# Designing a minibinder for a MafI family immunity protein

Target, a MafI family immunity protein: MITELLEESPLTRGEVIGDVRHLMRVGEEELAFDAMCSWIYEDSHSITSAYYERLVVAAEEMDTPESVQKLVNSSKTDNPAPGR

Starting binder: SRELEREAQEAIEAVLAALKEKGVPPNEGLAQFVAMLIKRLYELLKLNKEVSAELAGGAGENRAELEETLEKVTALIEIIIRQLRLMAEKILQ

A model of the two together, with the target as the first chain:
Amino acid sequence: MITELLEESPLTRGEVIGDVRHLMRVGEEELAFDAMCSWIYEDSHSITSAYYERLVVAAEEMDTPESVQKLVNSSKTDNPAPGR
Amino acid sequence: SRELEREAQEAIEAVLAALKEKGVPPNEGLAQFVAMLIKRLYELLKLNKEVSAELAGGAGENRAELEETLEKVTALIEIIIRQLRLMAEKILQ
Repeated sequence: MITELLEESPLTRGEVIGDVRHLMRVGEEELAFDAMCSWIYEDSHSITSAYYERLVVAAEEMDTPESVQKLVNSSKTDNPAPGR
Repeated sequence: SRELEREAQEAIEAVLAALKEKGVPPNEGLAQFVAMLIKRLYELLKLNKEVSAELAGGAGENRAELEETLEKVTALIEIIIRQLRLMAEKILQ
């Protein structure tokens, strides 16, 4: 379910968030997921490794691994040392 | 509709011009998302035109189903146009 992923996402643009929700409501979950991932990337949001792994699972369920490929460095760029 | 088709073409041209102006490589994830939006938009525009023509011709036997399809397709087209416009603006920042 990508509703929880959107809710926990770092997205800040109300129009994007609304469009992603609308796409989910009309049954276009794959396009909604692609939009969410693309705006996380384009706006250079940092995500945790745990959140990224949840995105990978969702992408596999929708058979769209390309959606998360661009985000692999978003989690590695902001991966602080353990214990901080 | 023809108005929706014009808006779609304007959005496509805007985002492609932005990608070209900023030199975004075609294999970058943003360009791939834009390409997918454009592909989906053309598919939906074609379907919108076909369903609209069938309804205008009095297609009778499946009118309710065609009207439901047209409504869903129109909503998707509007969302994609907005996404393309937002992306064009972001690219040019």

The structures and binding effects described here are all computed, not measured.

## Around target V26, E28 and E42

Is binding impaired by mutating the binder from L to H at position 30 and I to V at position 80? The leucine rests against target E42, the isoleucine against target L31.

Prediction: Not at all; it's enhanced. H30 hydrogen-bonds to target E42, while V80 only grazes target L31. The new bond may help, though neither mutation is tested alone. Both carry forward.

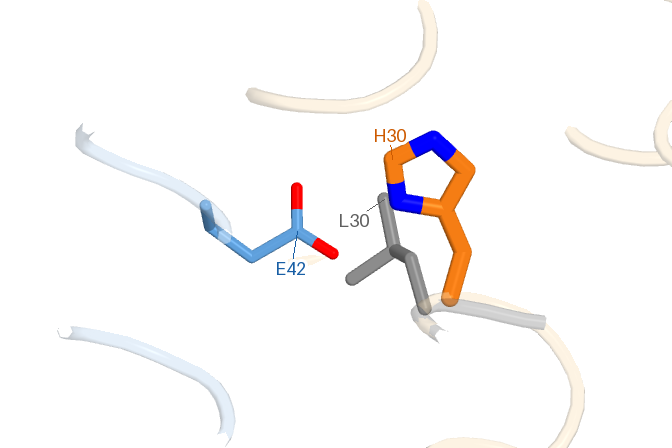
L to H at position 30 beside target E42, with the old side chain gray, the new one orange and target residues blue. Throughout, dashed lines are the polar contacts of just the one model drawn; the description keeps to bonds found in a majority of the models.

Relative to the best design so far, would R to E at position 40 and L to H at position 76 raise or lower binding? R40 forms a salt bridge with target E28; L76 touches target V26 and E28.

Prediction: Lower it sharply, most likely. H76 meets target L23 and E28, while E40 brings negative charge near that same glutamate, plausibly turning attraction into repulsion.

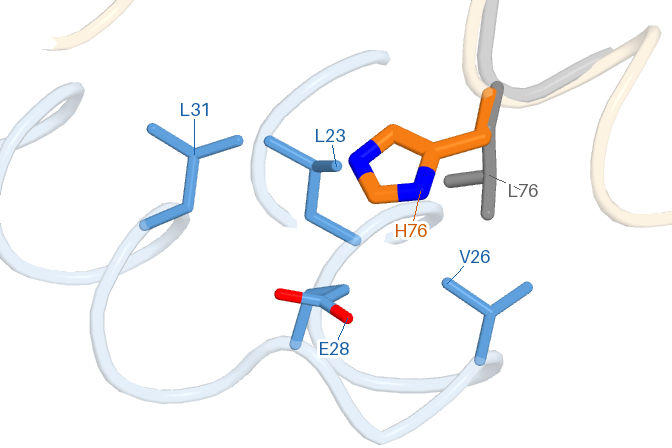
L to H at position 76, with target L23, V26, E28 and L31.

What do L to V at position 37, L to I at 76 and L to R at 86 do to the interaction? L37 grazes target L31, L76 touches target V26 and E28, and L86 lies against target W39.

Prediction: They loosen it greatly. V37 loses contact, I76 adds target L23, and R86 pairs with target E15 and D19. Binder Q83 loses its hydrogen bond to that aspartate, so the new salt bridges may come at a neighbour's expense.

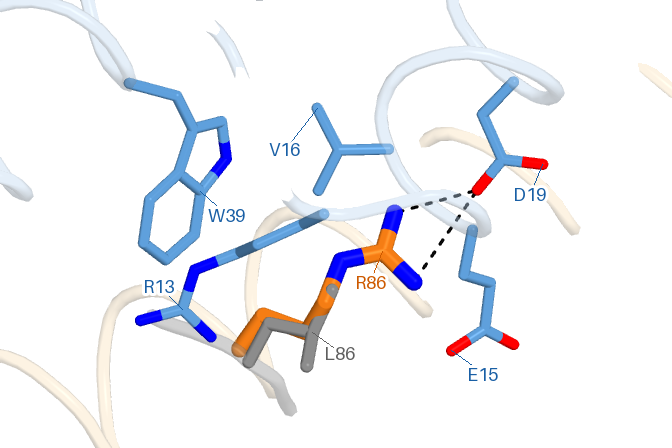
L to R at position 86, with target R13, E15, V16, D19 and W39.

How does L to A at position 76, trimming the side chain against target V26 and E28, alter recognition?

Prediction: Recognition improves, and A76 is kept. It only brushes target L23, V26 and E28, while binder F33 gains contact with target W39. Less bulk here may let the binder settle better.

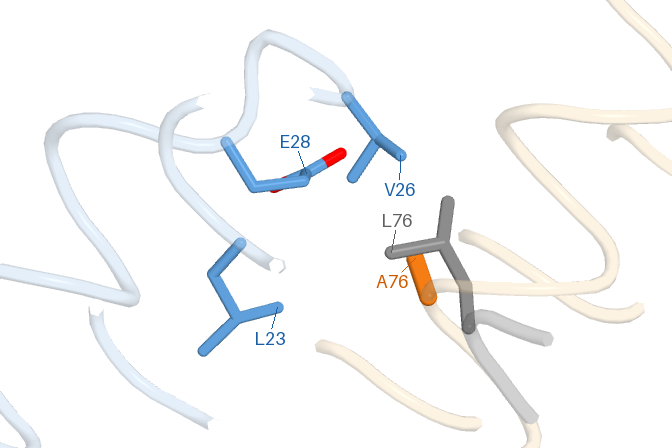
L to A at position 76, with target L23, V26 and E28.

Do L to K at position 44 and A to L at position 76 weaken the interaction? Both old residues skim target E28, and A76 also skims target L23 and V26.

Prediction: Yes, they weaken it. K44 forms a salt bridge with target E28, but L76 again presses against target V26 and E28, probably undoing the benefit of alanine.

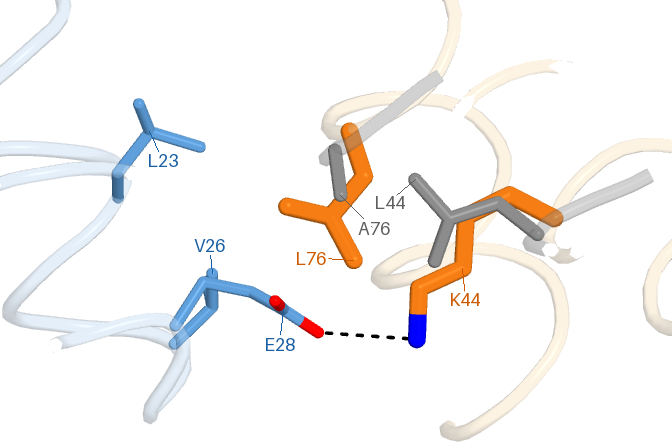
A to L at position 76 and L to K at 44, with target L23, V26 and E28.

## The charged edges

Is binding impaired by H to R at position 30, K to I at 72 and A to S at 75? H30 hydrogen-bonds to target E42, K72 touches target V26, and A75 grazes target H22 and V26.

Prediction: No, it's preserved. R30 pairs with target E42, I72 still touches target V26, and S75 has no steady partner. Comparable contacts seem to replace the old ones, and the variant is set aside.

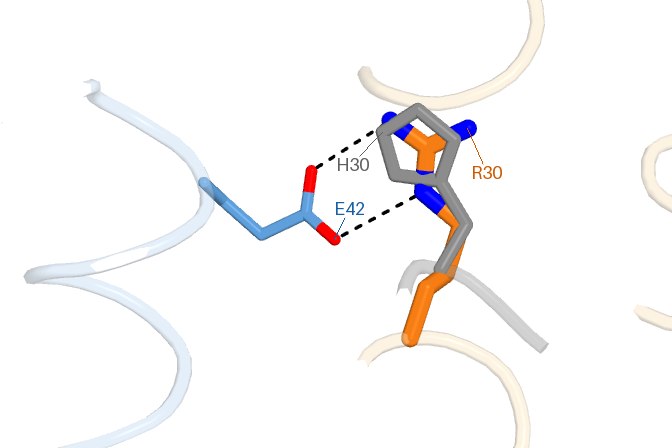
H to R at position 30, with target E42.

Would R to N at position 40 raise or lower binding? The arginine pairs with target E28 and leans on target L31.

Prediction: Neither, most likely, so R40 stays. N40 keeps only the contact with target L31, suggesting that the salt bridge is dispensable or offset by contacts gained elsewhere.

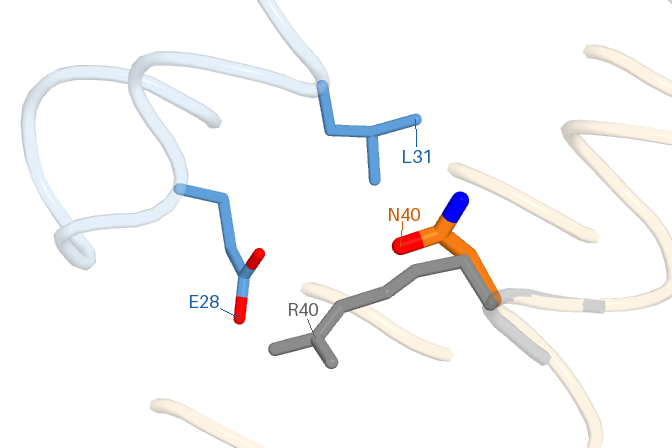
R to N at position 40, with target E28 and L31.

What do L to E at position 44 and K to R at position 90 do to the interaction? L44 skims target E28. K90, near target R13, touches W39, hydrogen-bonds to the E42 backbone and pairs with D43 on the target.

Prediction: They loosen it. R90 keeps the lysine's contacts, so the likelier cause is repulsion between E44 and target E28.

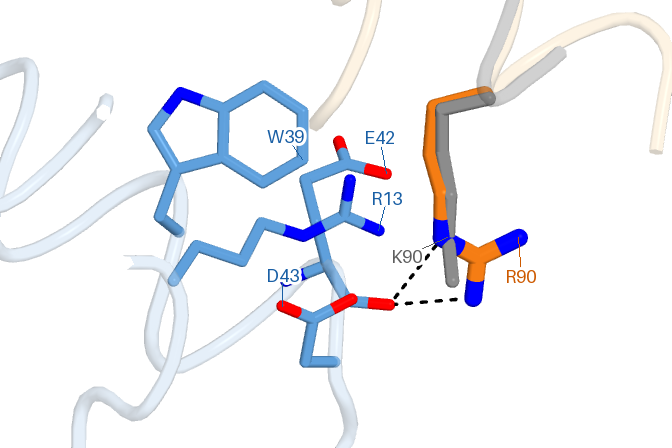
K to R at position 90, with target R13, W39, E42 and D43.

## Around target D19 and W39

How do L to I at position 37, A to L at 75 and I to L at 79 alter recognition? L37 grazes target L31, A75 grazes target H22 and V26, and I79 nestles against target D19, H22 and L23.

Prediction: Recognition worsens greatly. I37 touches target L31, L75 touches target V26, and L79 keeps the same partners. Binder F33 loses target W39 and K90 its backbone bond, so the altered shapes may shift the fit.

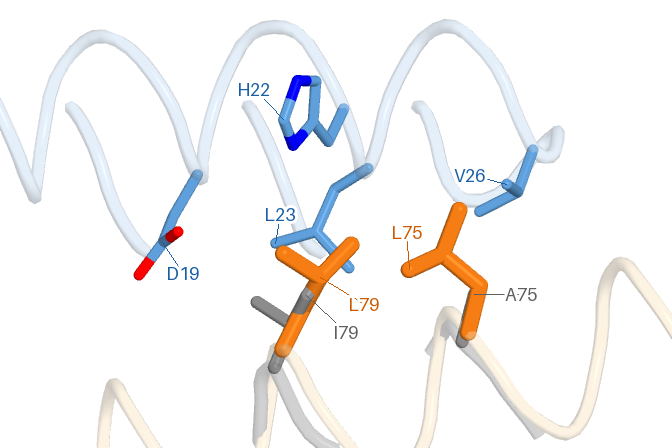
I to L at position 79 and A to L at 75, with target D19, H22, L23 and V26.

Do M to N at position 36, L to H at 86 and M to K at 87 weaken the interaction? M36 brushes target D34, L86 touches target E15 and W39, and M87 touches target W39 and E42.

Prediction: Yes, they weaken it. N36 remains peripheral, H86 keeps the leucine's partners, and K87 bonds with target S38 and E42. Polar side chains may cover the large ring of target W39 less well.

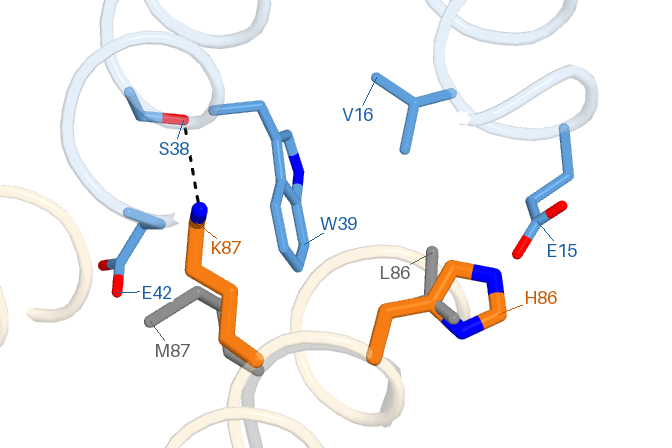
M to K at position 87 and L to H at 86, with target E15, V16, S38, W39 and E42.

Is binding impaired by G to P at position 29, where glycine lightly touches target Y41, E42 and K70?

Prediction: No, it's preserved. P29 rests against target Y41 and K70, while binder F33 loses target W39, perhaps an even trade. Glycine stays.

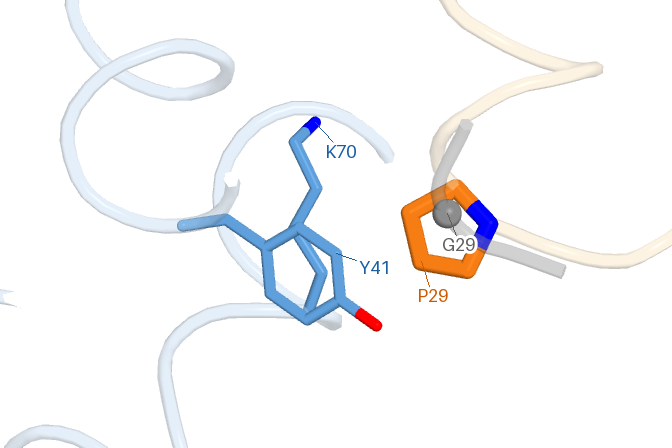
G to P at position 29, with target Y41 and K70.

Would R to M at position 82, Q to R at 83 and L to E at 86 raise or lower binding? R82 pairs with target D19, Q83 hydrogen-bonds to target D19 and W39, and L86 touches target E15 and W39.

Prediction: Lower it sharply, most likely. M82 loses contact, R83 pairs with target D19, and E86 pairs with target R13 but sits near the like-charged target E15. These salt bridges apparently cannot replace the original network.

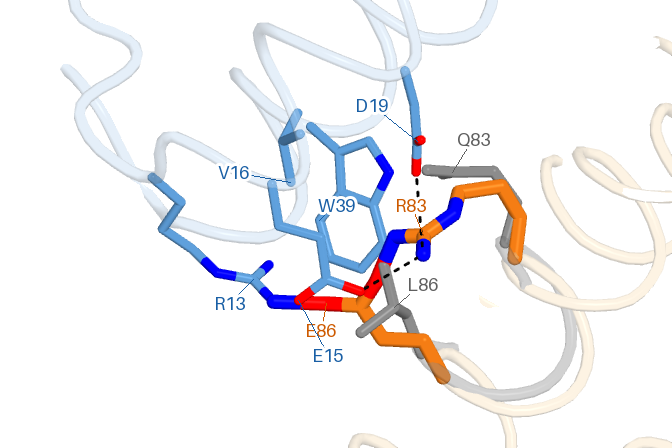
Q to R at position 83 and L to E at 86, with target R13, E15, V16, D19 and W39.

What do K to I at position 72, I to Q at 79 and L to V at 86 do to the interaction? K72 touches target V26, I79 target D19, H22 and L23, and L86 target E15 and W39.

Prediction: They loosen it greatly. I72 only grazes target V26, V86 loses target E15, and Q79 hydrogen-bonds to target D19. That bond may not repay the loss of hydrophobic packing.

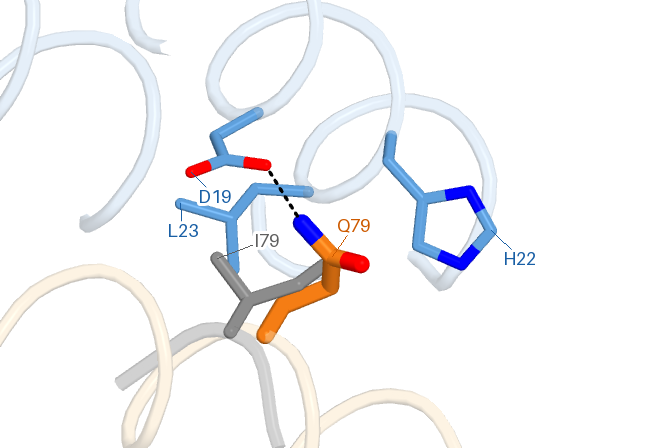
I to Q at position 79, with target D19, H22 and L23.

How do F to L at position 33 and M to Y at position 87 alter recognition? F33 spans target D34, A35, S38 and W39; M87 touches target W39 and E42.

Prediction: Recognition worsens. Y87 keeps the methionine's partners, but L33 reaches only target S38, making the lost ring the likelier cause.

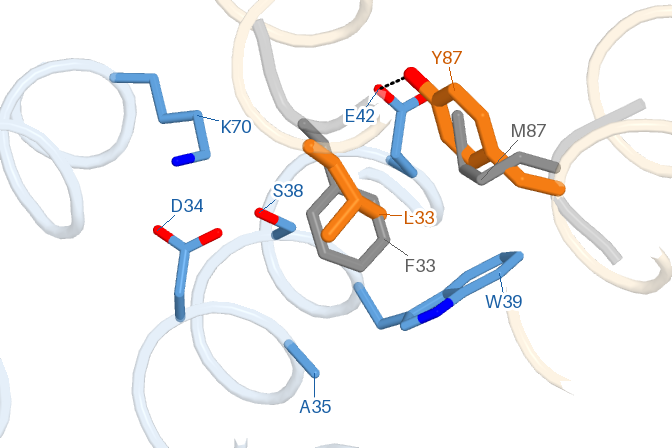
F to L at position 33 and M to Y at 87, with target D34, A35, S38, W39, E42 and K70.

Do K to V at position 72, R to H at 82 and K to Y at 90 weaken the interaction? K72 touches target V26, while R82 and K90 pair with target D19 and D43, respectively.

Prediction: Yes, they weaken it. V72 keeps its partner, H82 hydrogen-bonds to target E15 and D19, and Y90 still touches target W39 and E42. Both salt bridges vanish, plausibly a real cost on this acidic surface.

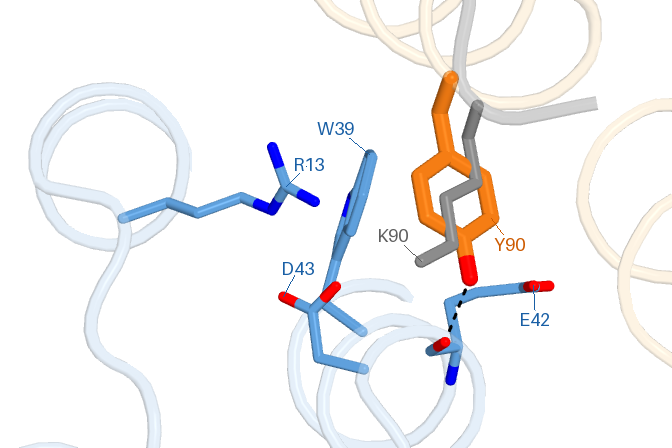
K to Y at position 90, with target R13, W39, E42 and D43.

Is binding impaired by A to W at position 76, I to M at 79 and L to W at 86? A76 brushes target L23, V26 and E28, I79 meets target D19, H22 and L23, and L86 meets target E15 and W39.

Prediction: Yes, severely. The binder cannot be placed reliably, so contacts offer no explanation. Crowding by the tryptophans is one possibility.

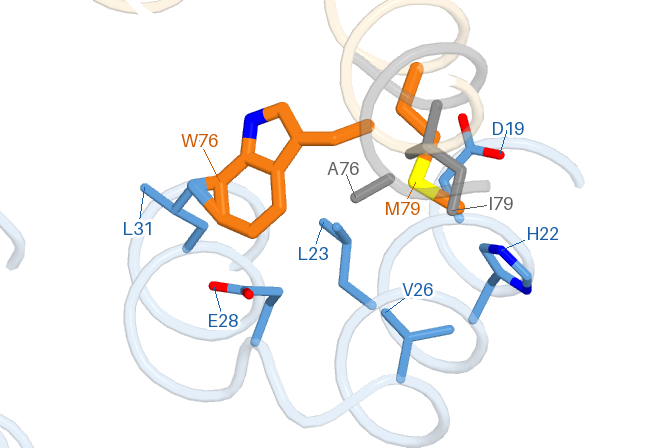
I to M at position 79 and A to W at 76, with target D19, H22, L23, V26, E28 and L31.

## Around target D34, Y41 and K70

Would G to F at position 29 raise or lower binding? The glycine skims target Y41, E42 and K70.

Prediction: Neither, most likely, and the variant is set aside. F29 lies against target Y41 and K70, as proline does, suggesting that extra packing here adds little alone.

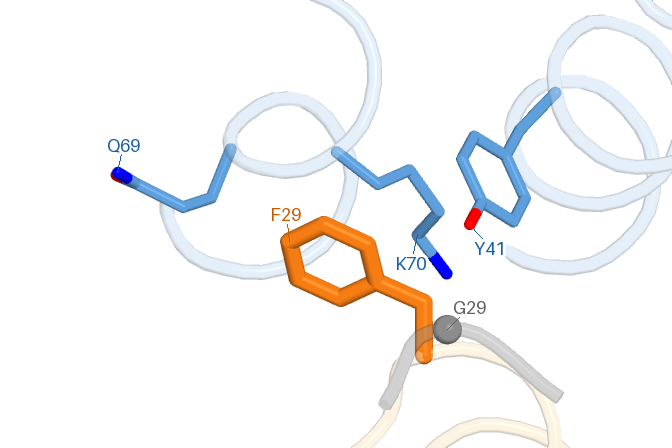
G to F at position 29, with target Y41, Q69 and K70.

What do G to P at position 29, H to A at 30 and M to R at 36 do to the interaction? G29 skims target Y41, E42 and K70, H30 hydrogen-bonds to target E42, and M36 brushes target D34.

Prediction: They tighten it, and all three are kept. P29 meets target Y41 and K70, and A30 makes a backbone hydrogen bond to target E42. R36 pairs with target D34 and touches target E66, despite the positive target K70 nearby. Proline alone changes little, so the new salt bridge is a plausible contributor, though no variant isolates it.

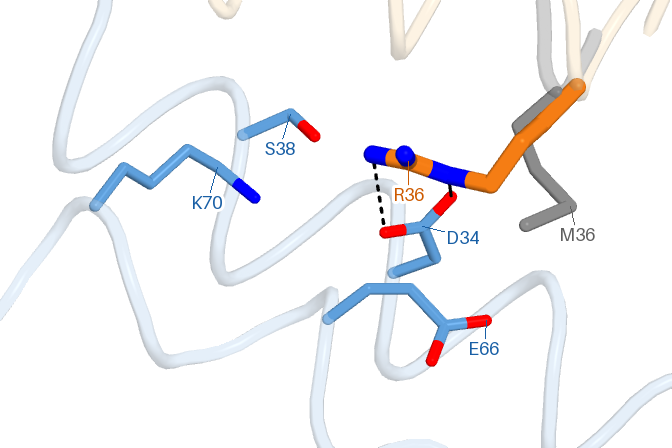
M to R at position 36, with target D34, S38, E66 and K70.

## The whole interface

This last variant is the best overall, with far better predicted binding than the start. It carries P29, A30, R36, A76 and V80.

Final binder: SRELEREAQEAIEAVLAALKEKGVPPNEPAAQFVARLIKRLYELLKLNKEVSAELAGGAGENRAELEETLEKVTAAIEIVIRQLRLMAEKILQ

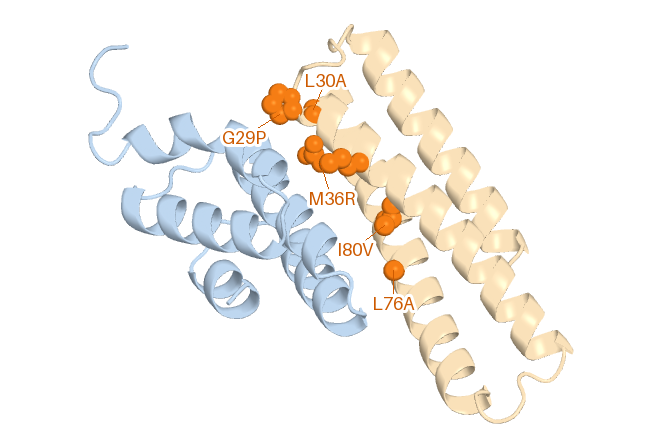
The final complex, with the target pale blue, the binder pale orange and side chains that differ from the start as orange spheres.

The predictions favor hydrophobic packing bordered by partners for the target's acidic residues, though most positions are tested only in combination. On the binder's third helix, that means isoleucine at 79 against target H22 and L23, leucine at 86 and methionine at 87 over target W39, and glutamine at 83 bonding to target D19 and W39. Positive residues at 82 and 90 meet target D19 and D43.

On the second helix, they favor an aromatic ring at 33 and probably arginine at 36, both facing target D34, while binder positions 29 and 30 accept varied side chains. They also favor keeping 76 small, avoiding acids at 40 and 44 near target E28, and not trading the fit at 79, 86 and 87 for extra polar bonds.